# Side-chain swaps in a minibinder against an IS200-like transposase

A phenylalanine in an exposed strand marks this site on a bacterial transposase IS200-like domain-containing protein. The strand offers backbone hydrogen bonds to a 64-residue minibinder, while the ring and a nearby helix offer a surface to pack against. All structures and outcomes here reflect a computed view of the interface, not a laboratory measurement.

Target: MKVEYRKGRHVVNSLKVHLVFMTKSRRGLLDSDAHQRLRRAFEKVAGDFGATLAECDGKDDYMHLLLEYPATVPVAKLVNSLKGVGSRLLLRDREDLRGRCPKGLWSPSYFAASCGAPPLDVIRDYVLNQRTLAAQSGPTPPRLRGRGQPGVS

Starting binder: HLTPEEQLIEEVKARHREIGEKRLKKHPKDKARVEEVLEDGKLSVNLIVDRSDGSRFSIVYPIN

Predicted complex (target, then binder):
Amino acid sequence: MKVEYRKGRHVVNSLKVHLVFMTKSRRGLLDSDAHQRLRRAFEKVAGDFGATLAECDGKDDYMHLLLEYPATVPVAKLVNSLKGVGSRLLLRDREDLRGRCPKGLWSPSYFAASCGAPPLDVIRDYVLNQRTLAAQSGPTPPRLRGRGQPGVS
Amino acid sequence: HLTPEEQLIEEVKARHREIGEKRLKKHPKDKARVEEVLEDGKLSVNLIVDRSDGSRFSIVYPIN
């Protein structure tokens, strides 16, 4: 019996990351069609970086991704492209959503977790905390006095 | 007097500290910290959690 040990090879070519993107102000914008369009956009971006989209799911106000990506690619760069291309391609084809995203599709923050056991409880808590804040911001009737929010000088 | 950007940084730090403190109550063997991170001229305020199993997660808020 012969066992060959590969000498000198140990360059890790890929890493895994869980990402969560929330919609801006936690608007419930993402129906099943939006999910499919976003998945296709994320797969395209992943391919452009030499990465693979292993999981893609979510709810009406967030997307969760599991990506395998080259160790030479910074996660922030990957996120920036995923969010940007995803938003552009979804809103190009969904005119009904464009008017509902005047300040962009995505919240500025994102969640990132290295591979290992996925921290599902943490992802759930992150998502729920973001939804709770948006749900507490009810509309206020317009006032007849001018704009009611004086600027900070 | 804080600029609007400095005010945002302090608000995010406070929020991330609160999240980290909640995490440590529930998972006392974890470690959590809030950092300003500058990479390629882009500043973010990150909550970084090192779990007891050796894994890490982050909540990243880009400032600019």

The binder's third strand pairs with the target strand: R56, S58 and V60 make backbone hydrogen bonds with target S114, A112 and Y110, respectively. Between them, binder F57 rests against target F111, A113 and V122, and I59 meets target Y126. Each variant is made from the current lead, initially this starting design, and compared with it.

## E39→Y and R56→F

In terms of predicted binding, E39→Y with R56→F is a large step backward. In the first strand, Y39 makes fuller contact with target P74. F56 lies against target S114, but the hydrogen bonds to that residue disappear and the binder shifts. Frayed strand pairing may outweigh the added packing.

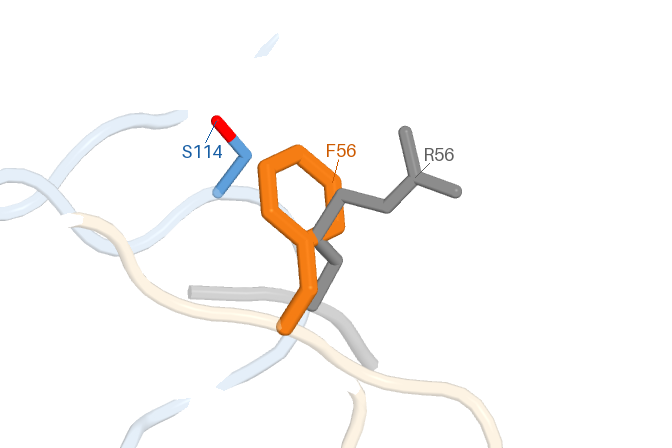
R56→F beside target S114, with the old side chain gray, the new one orange and the target blue, as in all close-ups. These views use one predicted model apiece and draw its polar contacts as dashes; the text counts only contacts that most of the models share.

## E39→R, D53→A, F57→V and V60→M

For modelled binding, combining E39→R, D53→A, F57→V and V60→M is strongly detrimental. Neither R39 nor loop residue A53 holds a target contact, while V57 and M60 keep their predecessors' partners. Valine may fill the space beside target F111 poorly, though its share of the loss is unknown.

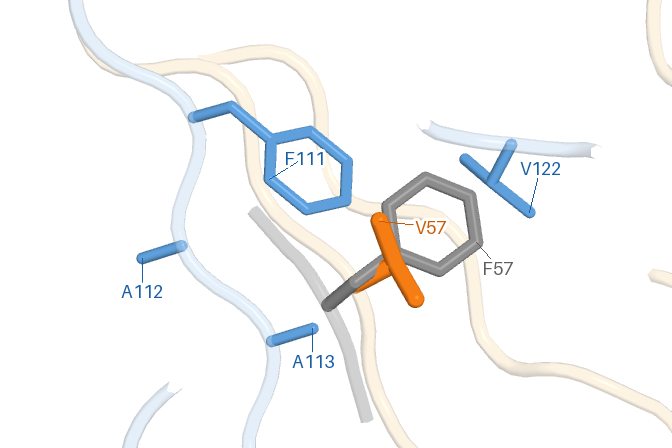
F57→V among target F111, A112, A113 and V122.

## R15→N, E39→Y, F57→L and S58→V

Together, R15→N, E39→Y, F57→L and S58→V are expected to lower affinity sharply. They alter a helix residue that touches target L133, a first-strand residue and the middle of the pairing strand. The binder cannot be placed reliably, so there are no new contacts to interpret.

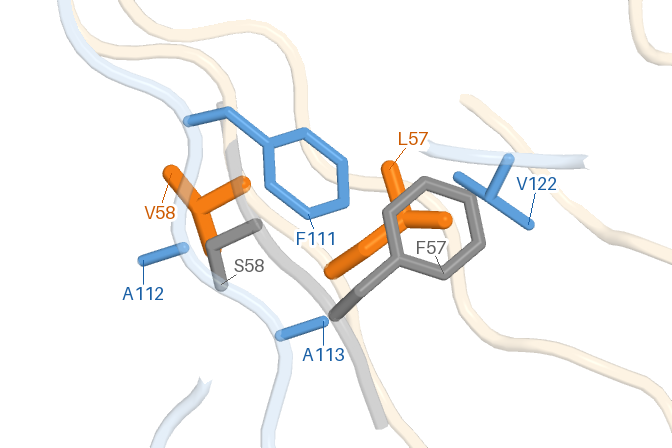
F57→L and S58→V with target F111, A112, A113 and V122.

## S58→Y and V60→M

With S58→Y and V60→M, predicted binding weakens greatly. Both positions keep their backbone bonds, and Y58 adds packing against target Y110 and A112. The binder moves, bringing I19 to target N129 and S55 to target C115. Extra bulk may force a poorer fit despite these additions.

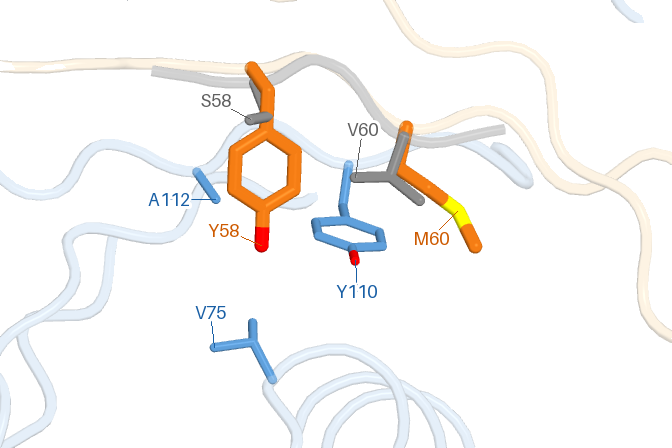
S58→Y and V60→M near target V75, Y110 and A112.

## R23→K and R56→M

The computed effect of R23→K with R56→M is reduced target engagement. Helix position 23 only grazes the target with either side chain. The binder repositions and K26 gains a salt bridge to target D125, but M56 loses the hydrogen bonds to target S114, plausibly the greater cost.

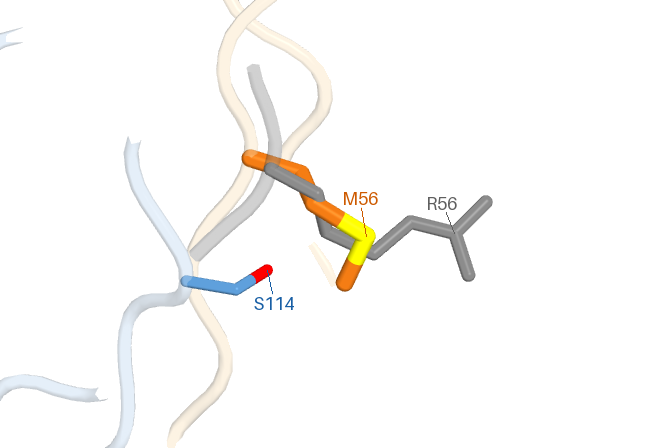
R56→M beside target S114.

## R56→V

R56→V alone is predicted to be neutral for binding. Although the binder shifts, V56 retains the backbone pairing with target S114. Valine generally suits strands, and the result suggests that this pairing matters more than arginine's charge. The current lead keeps R56.

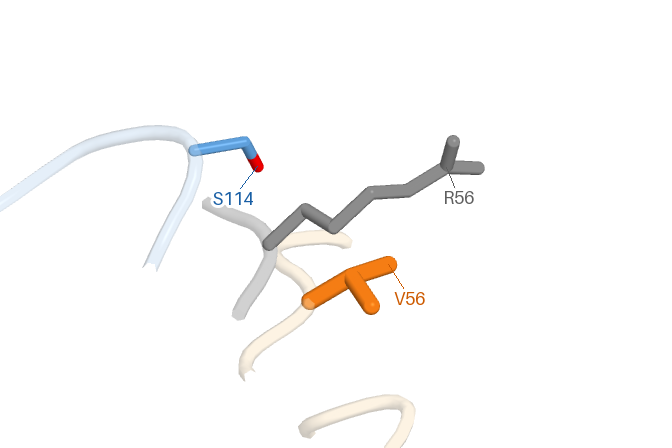
R56→V beside target S114.

## F57→M

In terms of predicted binding, F57→M is neither a gain nor a loss. Methionine covers the same target residues, F111, A113 and V122, and binder I19 picks up target N129. A long, flexible nonpolar chain seems able to replace the ring, but the swap is not carried forward.

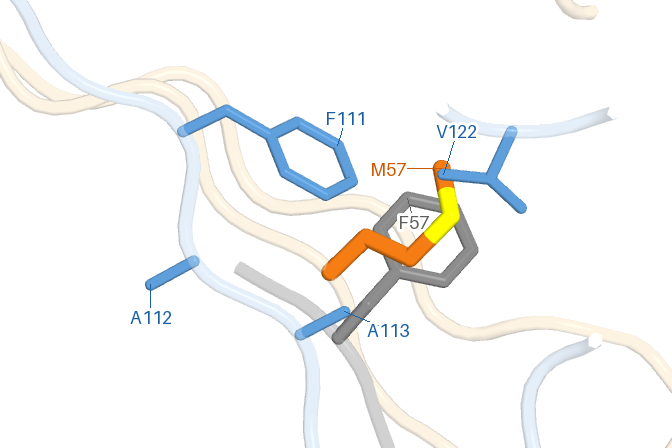
F57→M among target F111, A112, A113 and V122.

## K22→N and H27→Y

For modelled binding, K22→N with H27→Y is beneficial. Helix position 22 has no lasting target contact before or after. In the following loop, Y27 just reaches target D121 and D125, where histidine had no stable partner. So light a touch does not fully explain the gain. Both swaps enter the current lead.

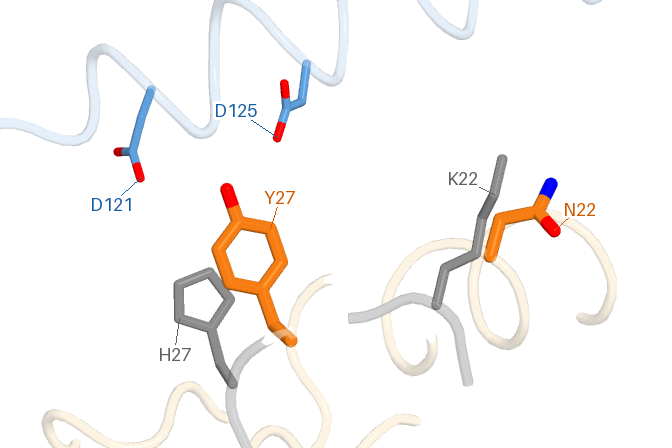
H27→Y and K22→N with target D121 and D125.

## R15→L and K26→Q

R15→L with K26→Q is expected to lower affinity substantially. As the binder shifts, L15 keeps target L133 but trades P139 for Y126. Q26 gives up the lead's salt bridge to target D125 and merely brushes D121. Removing a positive charge beside these acids probably contributes.

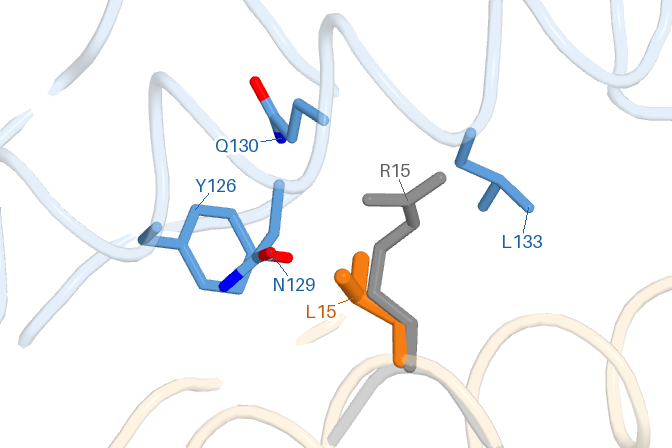
R15→L near target Y126, N129, Q130 and L133, with the old binder overlaid on the new pose.

## S58→A

With S58→A, predicted binding weakens sharply. The backbone bond to target A112 survives, so the contacts leave the loss unexplained. The missing hydroxyl or alanine's low preference for strands could affect the binder's own structure.

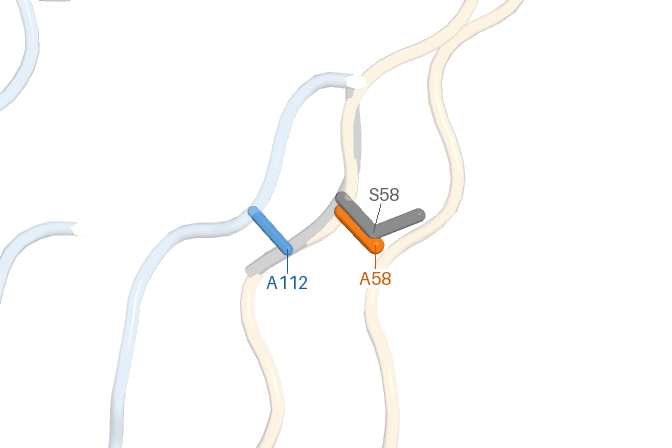
S58→A beside target A112.

## V12→E and R56→E

The computed effect of V12→E with R56→E is greatly reduced engagement. Helix position 12 loses a faint contact with target P139, and E56 no longer pairs with target S114. A loosened strand end is again a likely contributor, though the two added negative charges are not tested separately.

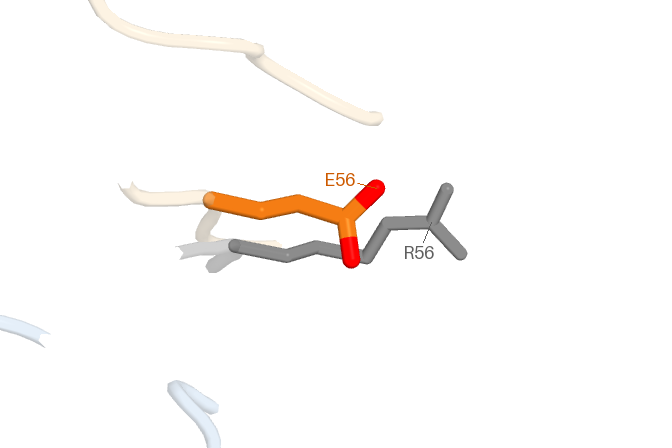
R56→E, with no target residue near enough to be drawn.

## F57→Q and Y61→R

F57→Q with Y61→R is predicted to destabilize binding. R61 still lies against target P108 and S109, while Q57 keeps target F111 and A113 but loses V122. A polar amide probably suits this nonpolar patch less well than phenylalanine or methionine, although removing the ring at 61 may also matter.

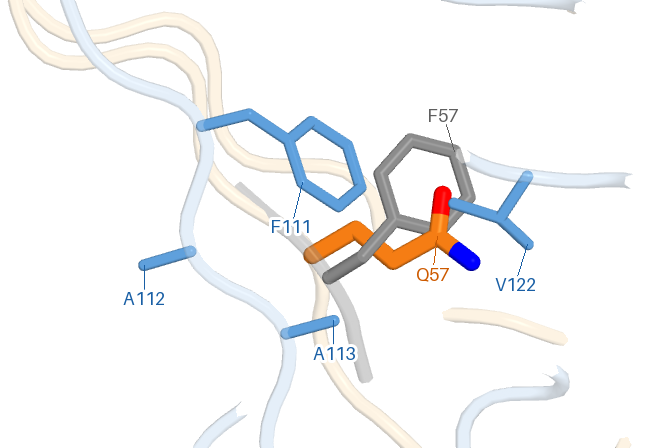
F57→Q among target F111, A112, A113 and V122.

## L8→H

In terms of predicted binding, L8→H is about level with the current lead. Neither side chain at this helix position holds on to the target, which fits the outcome. Binder I19 gains contact with target N129 without evident benefit, and L8 stays.

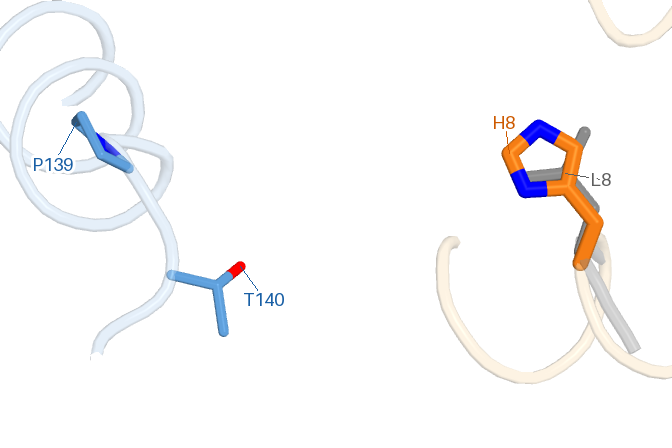
L8→H with target P139 and T140.

## E10→L, H16→W, E18→V and I19→F

For modelled binding, the helix swaps E10→L, H16→W, E18→V and I19→F are jointly detrimental. Positions 10 and 18 remain off the interface. W16 reaches target S109, and F19 exchanges target L133 for Y126 and N129. The contacts show no clear cause, though two new rings so close together might crowd each other.

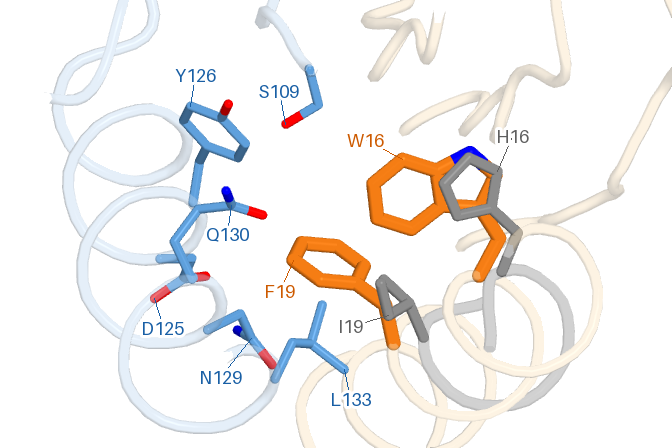
I19→F and H16→W near target S109, Y126, N129 and L133.

## R15→Y, S55→F, V60→Y and P62→F

R15→Y, S55→F, V60→Y and P62→F together are expected to lower affinity by a wide margin. Y15 bonds to the backbone of target N129, F55 leans on target C115, and Y60 and F62 add hydrogen bonds to target S109 and P108. These contacts do not account for the loss, but the binder shifts, perhaps accommodating the rings at the expense of overall fit.

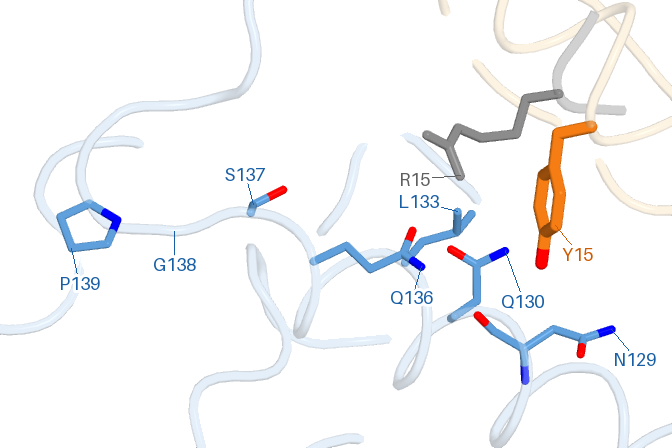
R15→Y near target N129, Q130, L133 and P139.

## R15→L

With R15→L alone, predicted binding weakens. Leucine meets target Y126, N129 and L133 but loses P139. The binder resettles with new contacts, including a salt bridge from R23 to target D121. Arginine's reach or charge may support a better placement. The larger drop when K26→Q accompanies this swap suggests that K26 has value of its own.

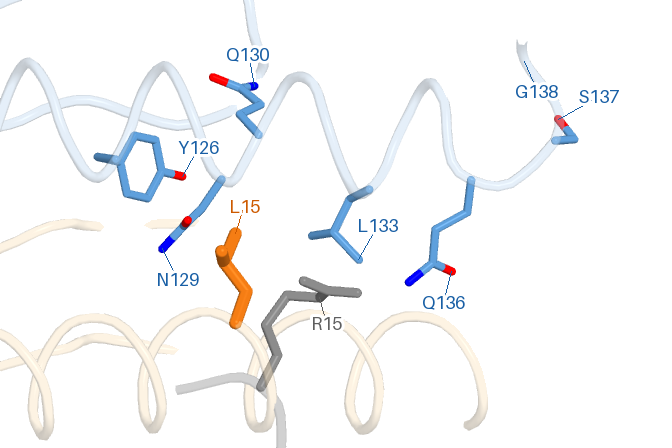
R15→L near target Y126, N129, Q130 and L133.

## K42→L

The computed effect of K42→L is improved engagement. Lysine at this second-strand position has no stable target partner, whereas leucine nestles against target A76 and K77. The binder adjusts, bringing E39 onto target P74 and D40 onto target K77. Leucine probably supplies nonpolar packing while removing a charge repelled by that lysine. The swap joins the current lead.

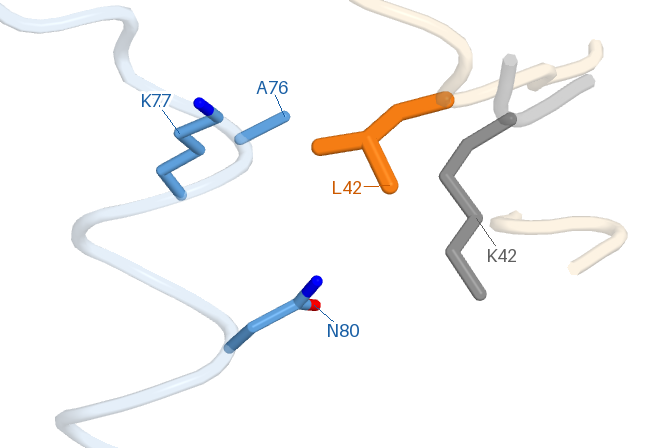
K42→L beside target A76, K77 and N80.

## E18→V, I19→W, E21→R and R23→H

The set E18→V, I19→W, E21→R and R23→H is predicted to stabilize binding. Positions 18 and 21 stay off the interface. W19 lies across target D125 and N129, where isoleucine instead touched L133. H23 forfeits a salt bridge to target D125 and only skims V122. In the shifted complex, Y27 hydrogen-bonds to target D121 and R51 leaves target V122. Tryptophan's broad face may help, but no swap is isolated. All four are kept.

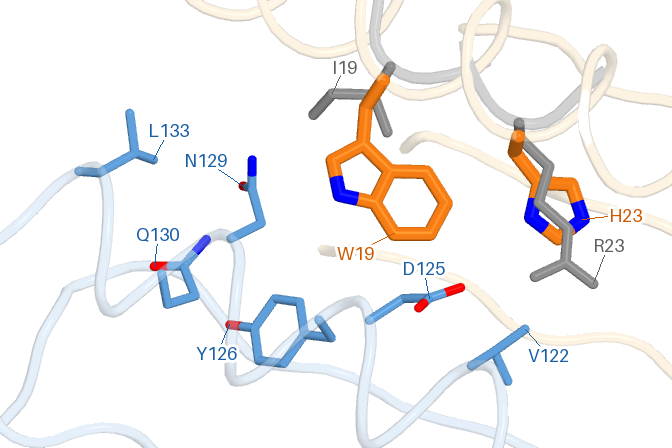
I19→W and R23→H near target V122, D125, Y126, N129 and L133.

## What the target wants from a binder

The best design carries E18→V, I19→W, E21→R, K22→N, R23→H, H27→Y and K42→L, and its predicted binding is far better than that of the start.

Final binder: HLTPEEQLIEEVKARHRVWGRNHLKKYPKDKARVEEVLEDGLLSVNLIVDRSDGSRFSIVYPIN

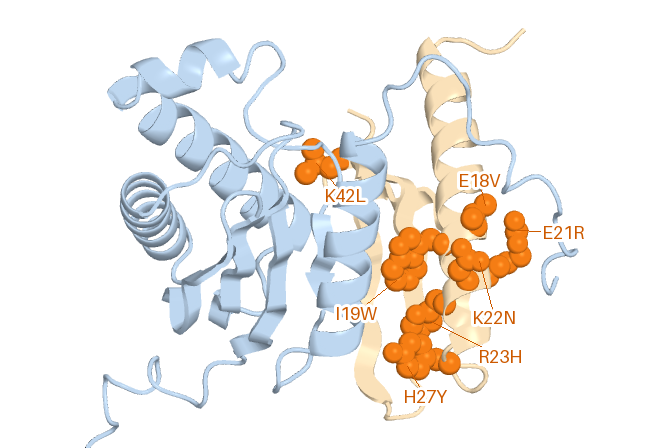
The whole final complex, with the target pale blue, the binder pale orange and side chains that differ from the start as orange spheres.

The predictions favor an intact pairing strand, with binder positions 56, 58 and 60 bonded to the backbone of target S114, A112 and Y110. Position 56 accepts arginine or valine, and 58 does best as serine. Position 57 suits a sizeable nonpolar residue, phenylalanine or methionine, against target F111, A113 and V122. Binder I59 and Y61 extend the packing to target Y126 and P108, while V60 and P62 cover target Y110.

Around that strand, the predictions favor leucine at 42 against target A76 and K77. They also favor partners for the target's acidic helix: in the confidently modelled final complex, binder K26 pairs with D125, and binder R51 and Y27 engage D121. W19 and Y27 are supported as parts of combined swaps. Arginine remains the best residue tried at 15, although it is not among the final contacts.

The predictions argue against swaps that break the pairing with target S114, replace S58 or remove the charge of K26. Smaller or polar residues at 57 and bulkier ones at 60 also fare poorly, though only tested in combinations. Added contacts alone are a poor guide, since several variants gain them and are still expected to bind more weakly.